The binder in this run, a nanobody, covered the β-sheet face and neighbouring loops of the RRM domain of Nix, the male determiner protein of Aedes aegypti.

Target sequence: YCIYIGNIPFFASKNDVVVKFAEYGETCNIYMQSNKPHCDVKPAIVRYRSRKSVDKSLCLNNSKFGNTILIVLPLS

Starting nanobody: EVQLLESGGGEVQPGGSLRLSCAASGFKMKKMIVSWYRQAPGKQREWVSVINPGDMSLYAESVKGRFTISRDNAKNTLYLQMSSLRAEDTAVYYCVRENMHAFDFNSEKQFYWGQGTLVTVKP

Predicted complex (target, then binder):
Amino acid sequence: YCIYIGNIPFFASKNDVVVKFAEYGETCNIYMQSNKPHCDVKPAIVRYRSRKSVDKSLCLNNSKFGNTILIVLPLS
Amino acid sequence: EVQLLESGGGEVQPGGSLRLSCAASGFKMKKMIVSWYRQAPGKQREWVSVINPGDMSLYAESVKGRFTISRDNAKNTLYLQMSSLRAEDTAVYYCVRENMHAFDFNSEKQFYWGQGTLVTVKP
């Protein structure tokens, strides 16, 4: 069960994202794009073990993360 | 090669409506997370809306209730229906494919951006 996370600021580490999203359940995997030139933000995918964790994590949509507002939605 | 071509921008009066289009090639839009971003003069780019393969959509608070994201999978085209336009909606609007496959996360290509289409809301 996967979520898409958009609008992660380029200075945020993989661990910053893991810590924030682990509060909603056991994460199996995280896939975060590396920084690239001319991009202020990057996306990630978090895989949870359960659907309940996906549903709970959606509360982080529109939440502050550094200097940005996160986009959080189910991948499918 | 991946291409995104925006159209439908122009000048409009406050309270007016526009529909932006983004024709995609090089990928199947129905399998991707696709988004609209905008950049007002002198400001940072900001997210506007996103749609996933399951047709779930989200909107920035500033446009919620006024803008509608949709896609036509047969035409491989993303849309942004804008209504009740205001001066603060003046910006260049970009169509964006988010790079969501696990294999693509090791790629140099993280985002695919269109060229942008200008929307100007004038009294």
């Amino acid at each position: 069960y996967c979520i898409y996370i958009g609008n992660i600021p380029f200075f945020a580490s993989k661990n910053d994202v893991v810590v924030k999203f682990a509060e909603y359940g056991e994460t199996c995997n995280i896939y975060m794009q590396s920084n690239k030139p001319h991009c202020d933000v990057k996306p990630a995918i978090v895989r949870y073990r359960s659907r309940k964790s996906v549903d709970k994590s959606l509360c982080l949509n529109n939440s502050k993360f550094g200097n940005t507002i996160l986009i959080v939605l189910p991948l499918s | 090669e991946v291409q995104l071509l925006e159209s439908g921008g122009g000048e409009v009066q406050p309270g007016g409506s526009l529909r932006l289009s983004c024709a995609a090639s090089g990928f199947k839009m129905k399998k991707m997370i696709v988004s609209w971003y905008r950049q007002a003069p002198g400001k940072q780019r900001e997210w506007v809306s996103v749609i996933n393969p399951g047709d779930m959509s989200l909107y920035a608070e500033s446009v919620k209730g006024r803008f509608t994201i949709s896609r036509d999978n047969a035409k491989n085209t993303l849309y942004l229906q804008m209504s009740s336009l205001r001066a603060e909606d003046t910006a260049v609007y970009y169509c964006v494919r988010e790079n969501m496959h696990a294999f693509d996360f090791n790629s140099e290509k993280q985002f695919y951006w269109g060229q942008g289409t200008l929307v100007t809301v004038k009294p």

All structures were computed, so every effect on binding is a prediction rather than a measurement. Numbering is sequential along each chain and follows no antibody scheme.

Initially, the binder's CDR2 lay over the target's Leu73 and Pro74, while Ile33 of CDR1 rested on the target's Tyr4 and Leu75. CDR3 reached across to the target's Tyr31 to Gln33 and Pro43 to Ile45.

## Trial 1: Positions 52 and 110

Changing the binder's asparagine 52 and glutamine 110 to aspartate was predicted to diminish binding. Asn52 had hydrogen-bonded to the backbone of target Pro74, and Gln110 had lain against target Gln33 and Lys36. The variant could not be placed reliably. Aspartate lacks asparagine's hydrogen-bond donor, which may have mattered, but neither substitution was isolated here.

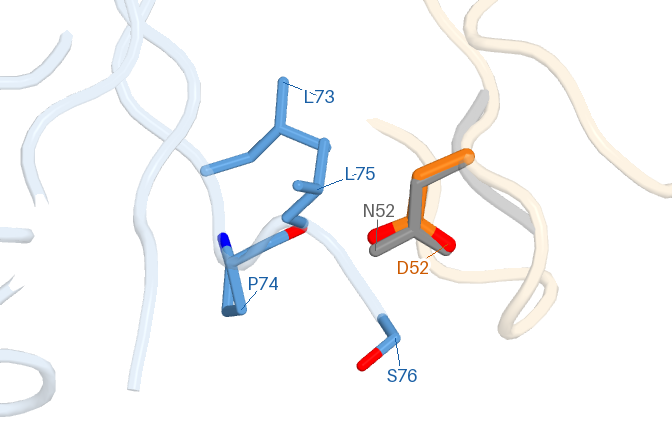
Asparagine 52 (gray) to aspartate (orange), overlaid on the earlier pose, with target Leu73 to Ser76 in blue. Here and below, any dashes link polar atoms that lie close in one sampled model; the discussion ignores those that don't recur across predictions.

## Trial 2: Positions 50, 52, 98 and 102

Valine 50 to isoleucine, asparagine 52 to valine, glutamate 98 to alanine and alanine 102 to serine were together predicted to be deleterious. No dependable pose emerged. Removing the side chains that hydrogen-bonded to target Pro74 and Tyr4, those of Asn52 and Glu98, is one possible cause.

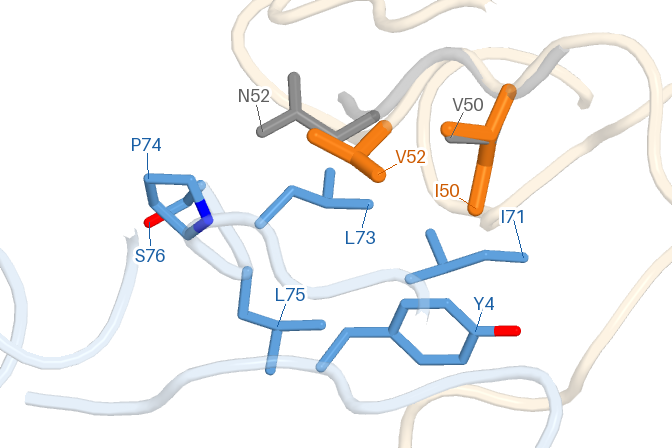
Asparagine 52 to valine and valine 50 to isoleucine, overlaid near target Tyr4, Leu73 and Pro74.

## Trial 3: Positions 106, 107, 109 and 111

In CDR3, asparagine 106 to glutamate, serine 107 to tyrosine, lysine 109 to leucine and phenylalanine 111 to serine were jointly predicted to boost binding. All four entered the working design.

Of these positions, only 111 had steadily touched the target, at Pro43. Now Leu109 nestled among target Tyr31, Met32, Gln33, Pro43, Ala44 and Ile45, a largely nonpolar patch that probably suited leucine better than lysine, and formed a main-chain hydrogen bond with Met32. Tyr107 leaned on target Tyr31 and hydrogen-bonded to Asn29 and, through its own backbone, Lys14. Ser111 bonded to target Gln33, while Glu106 stayed free.

The pose shifted, bringing framework Gln44 and Arg45 against target His38 and Cys39, while Glu98 lost its bond to target Tyr4.

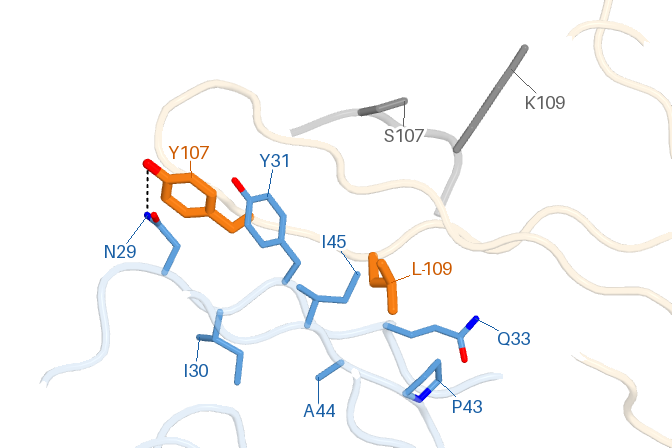
Lysine 109 to leucine and serine 107 to tyrosine in the new pose, near target Asn29, Tyr31 and Ile45.

## Trial 4: Positions 108 and 109

For glutamate 108 to leucine with leucine 109 to aspartate, the predicted effect was strongly negative. Glu108 had only grazed the target, so the likelier cause was putting a carboxylate where Leu109 had made nonpolar contacts. There was no reliable pose to confirm this.

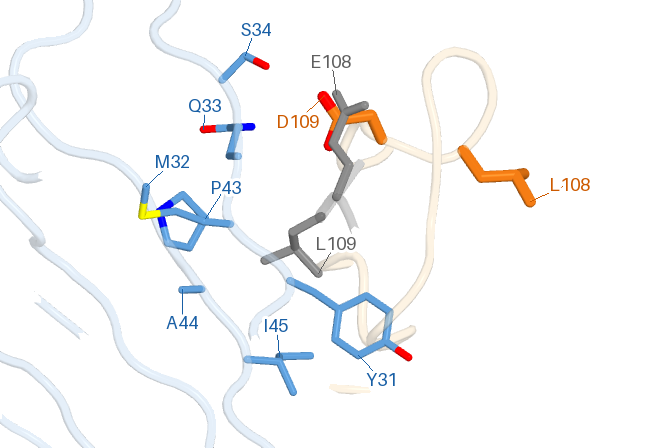
Leucine 109 to aspartate and glutamate 108 to leucine, overlaid near target Tyr31, Met32 and Ile45.

## Trial 5: Positions 58 and 108

A variant carrying leucine 58 to valine and glutamate 108 to glycine was predicted to bind more weakly. The shorter Val58 no longer reached target Asn61, and as the pose moved, the binder's Met100 traded target Tyr31 and Ile45 for Leu75. Glycine may also have loosened CDR3.

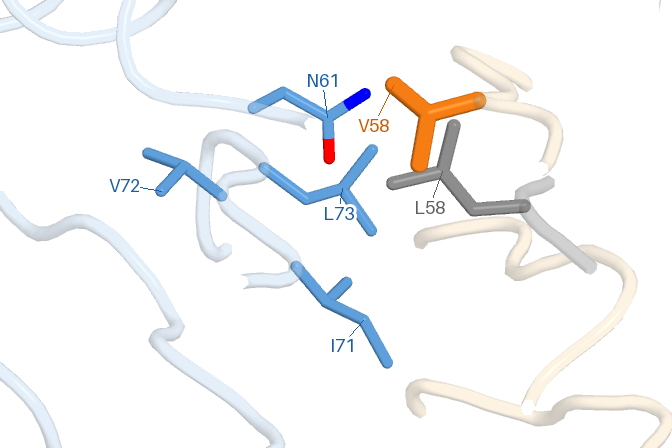
Leucine 58 to valine, with target Asn61, Ile71 and Leu73.

## Trial 6: Position 107

Tyrosine 107 to tryptophan was predicted to be deleterious. The hydrogen bonds to target Lys14 and Asn29 disappeared, and nearby Leu109 lost its hold on target Tyr31 and Met32. The larger ring, lacking a hydroxyl, apparently unseated this stretch of the loop.

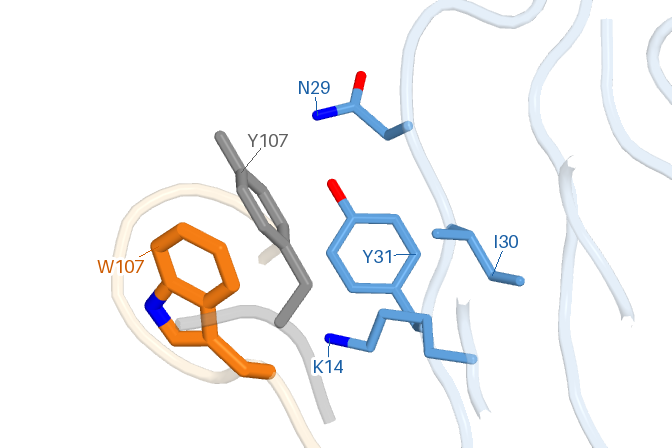
Tyrosine 107 to tryptophan, with target Lys14, Asn29 and Tyr31.

## Trial 7: Position 109

Changing leucine 109 to tyrosine was predicted to diminish binding sharply. The variant found no convincing pose, suggesting that the patch between target Tyr31 and Pro43 could not accommodate a bulky ring with a polar tip.

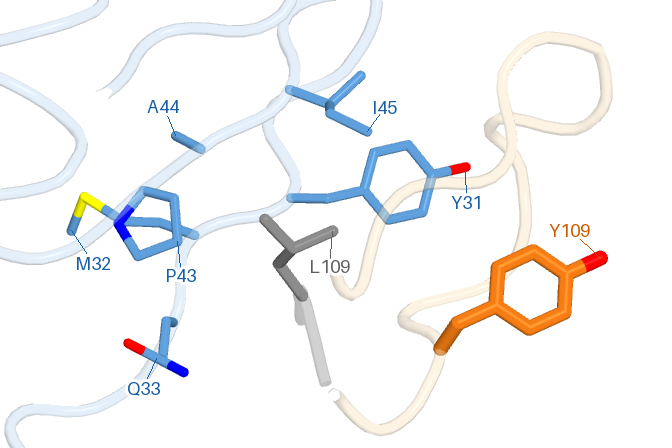
Leucine 109 to tyrosine, overlaid near target Tyr31, Pro43 and Ile45.

## Trial 8: Positions 33, 50, 107 and 109

With isoleucine 33 to threonine, valine 50 to leucine, tyrosine 107 to tryptophan and leucine 109 to isoleucine, the nanobody was predicted to bind far more weakly. Ile33 and Val50 had both contacted target Tyr4, and the other two Tyr31. Both regions were probably disturbed, but the pose was too uncertain to tell.

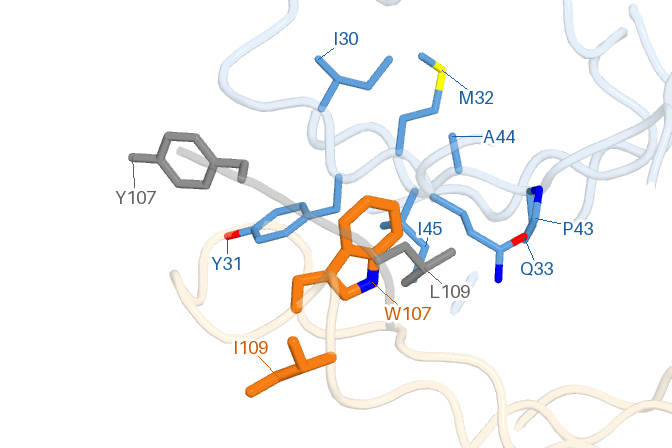
Tyrosine 107 to tryptophan and leucine 109 to isoleucine, overlaid near target Tyr31, Met32 and Ile45.

## Trial 9: Position 58

The predicted effect of leucine 58 to methionine was negative. Methionine kept the contacts with target Asn61, Ile71 and Leu73 and added Val72, so the contacts did not explain the loss.

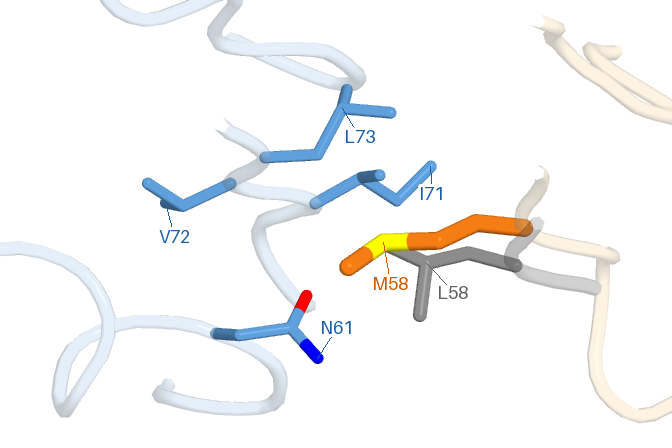
Leucine 58 to methionine, with target Asn61 and Ile71 to Leu73.

## Trial 10: Positions 102 and 105

Alanine 102 to glutamate with phenylalanine 105 to glycine was predicted to be beneficial, and both joined the working design. Residue 102 brushed target Tyr31 before and after, and neither Phe105 nor its replacement held a lasting contact. The interface thus offered no clear reason, although shedding an idle hydrophobic ring may have helped CDR3 settle.

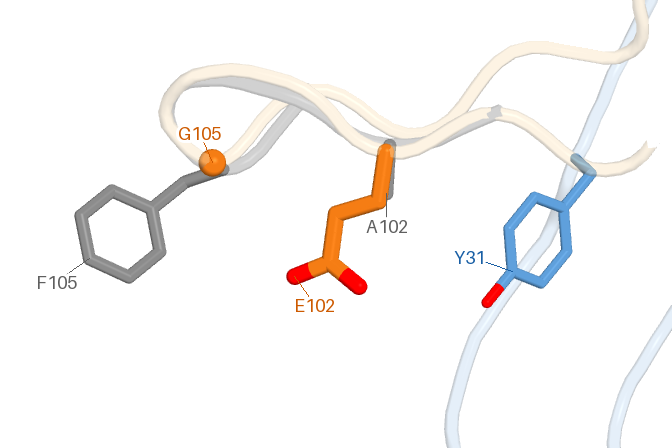
Alanine 102 to glutamate and phenylalanine 105 to glycine, with target Tyr31.

## Trial 11: Position 110

Glutamine 110 to aspartate was predicted to diminish binding. Gln110 had by now no steady partner, whereas Asp110 formed a salt bridge with target Lys36, and Glu102 gained another with target Arg47. However, Tyr107 lost its bond to target Lys14 and its packing against Asn29, which perhaps outweighed both ion pairs.

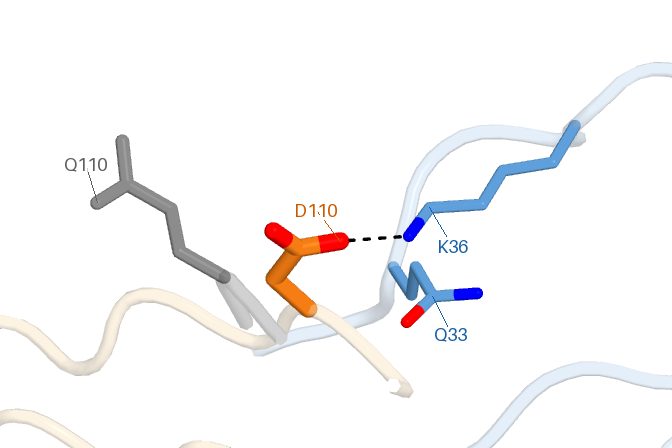
Glutamine 110 to aspartate, with target Gln33 and Lys36.

## Trial 12: Positions 35, 98, 108 and 109

Serine 35 to alanine, glutamates 98 and 108 to aspartate, and leucine 109 to methionine were collectively predicted to be deleterious. Asp98 gained a hydrogen bond to target Tyr4, while positions 35 and 108 lost marginal contacts. Met109 kept most of leucine's packing but missed target Ala44 and the main-chain bond to Met32. Tyr107 also loosened, suggesting a less well seated loop.

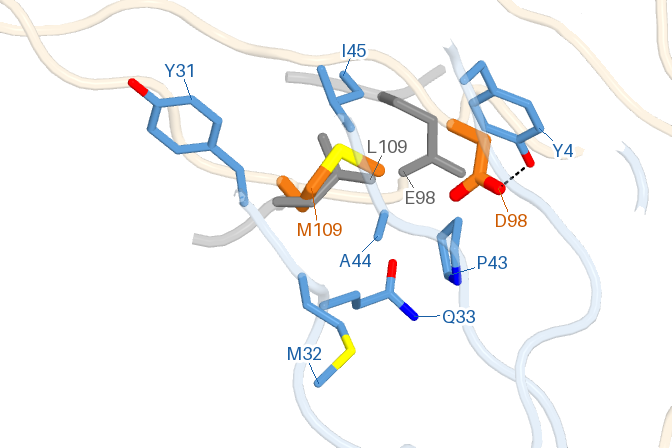
Leucine 109 to methionine and glutamate 98 to aspartate, with target Tyr4, Met32 and Ala44.

## Trial 13: Position 58

After the substitution of leucine 58 to tyrosine, the nanobody was predicted to bind more weakly. Tyrosine retained target Leu73 and added a hydrogen bond to the backbone of Pro74. Elsewhere, framework Gln44 and Arg45 lost their bonds to target Cys39 and His38, a cost that the new contacts seemingly did not repay.

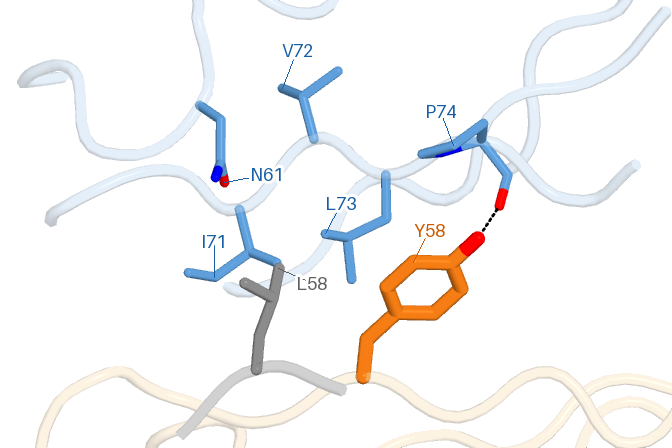
Leucine 58 to tyrosine, with target Ile71 to Pro74.

## Trial 14: Positions 53 and 109

Proline 53 to serine with leucine 109 to glutamate was predicted to be severely deleterious. Ser53 gained a hydrogen bond to the backbone of target Leu75, but the pose shifted and Glu109 left the nonpolar patch, making only a backbone bond to target Lys36. The cost of burying a charge was the likely reason.

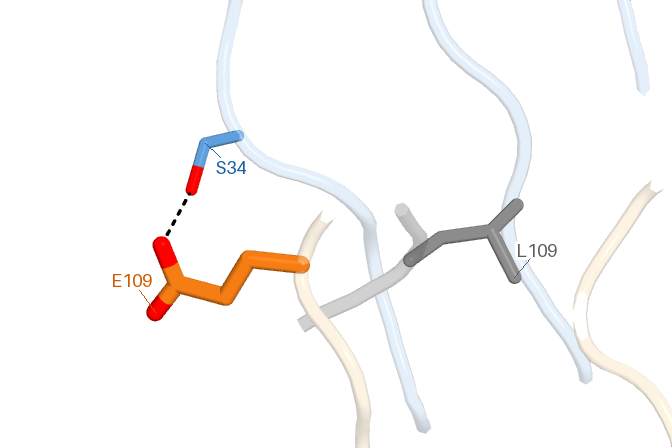
Leucine 109 to glutamate in the new pose, with target Ser34.

## Trial 15: Position 50

For valine 50 to leucine, the predicted effect was strongly negative. Val50 had sat against target Leu73, and the variant could not be positioned with confidence. There was probably no room for a longer side chain against the sheet.

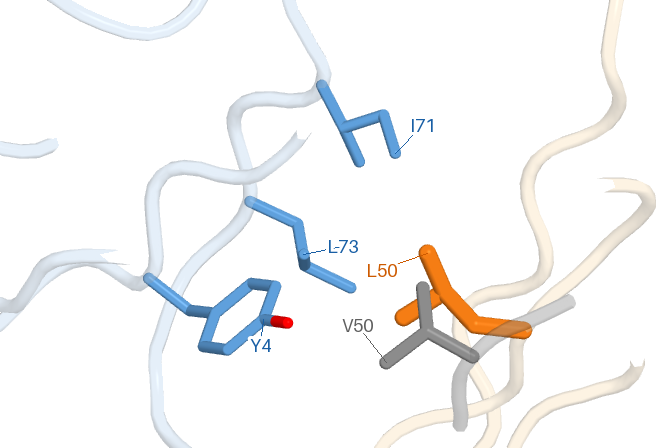
Valine 50 to leucine, overlaid near target Tyr4, Ile71 and Leu73.

## Trial 16: Position 53

Proline 53 to valine was predicted to boost binding and was kept. Proline had only skimmed target Leu75, whereas valine made a main-chain hydrogen bond with it and rested against Ser76. The binder's Asn52 also gained contact with target Leu75. Replacing proline frees a backbone NH, which plausibly allowed the new bond.

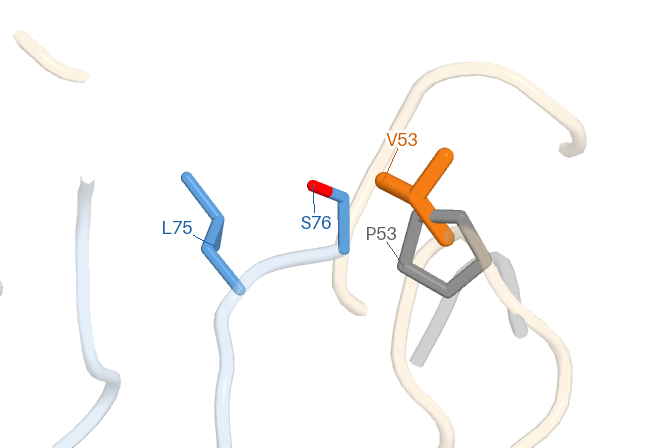
Proline 53 to valine, with target Leu75 and Ser76.

## What the predictions favor

The best design combined the substitutions of trials 3, 10 and 16. It was predicted to bind far more tightly than the start, with moderate confidence in its modelled interface.

Final nanobody: EVQLLESGGGEVQPGGSLRLSCAASGFKMKKMIVSWYRQAPGKQREWVSVINVGDMSLYAESVKGRFTISRDNAKNTLYLQMSSLRAEDTAVYYCVRENMHEFDGEYELQSYWGQGTLVTVKP

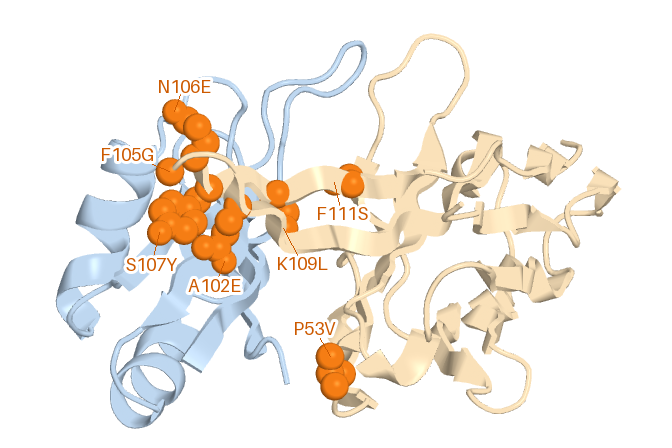
The final complex, with the target pale blue, the binder pale orange and the substituted side chains as orange spheres.

In CDR3, the predictions favor leucine at 109 for the patch around target Tyr31 and Ile45, and tyrosine at 107 for packing and hydrogen bonding beside it. In CDR2, they favor a compact valine at 50 and leucine at 58 against target Leu73, and valine over proline at 53. The binder's Ile33, Trp47 and Asn52, and its framework bonds to target His38 and Cys39, supported the modelled interface but were never tested alone.

The predictions disfavor an aromatic ring at 109, and probably a charge there too, as well as tryptophan at 107 and extra length at 50. They also argue against adding salt bridges or hydrogen bonds at the expense of the established CDR3 and framework contacts.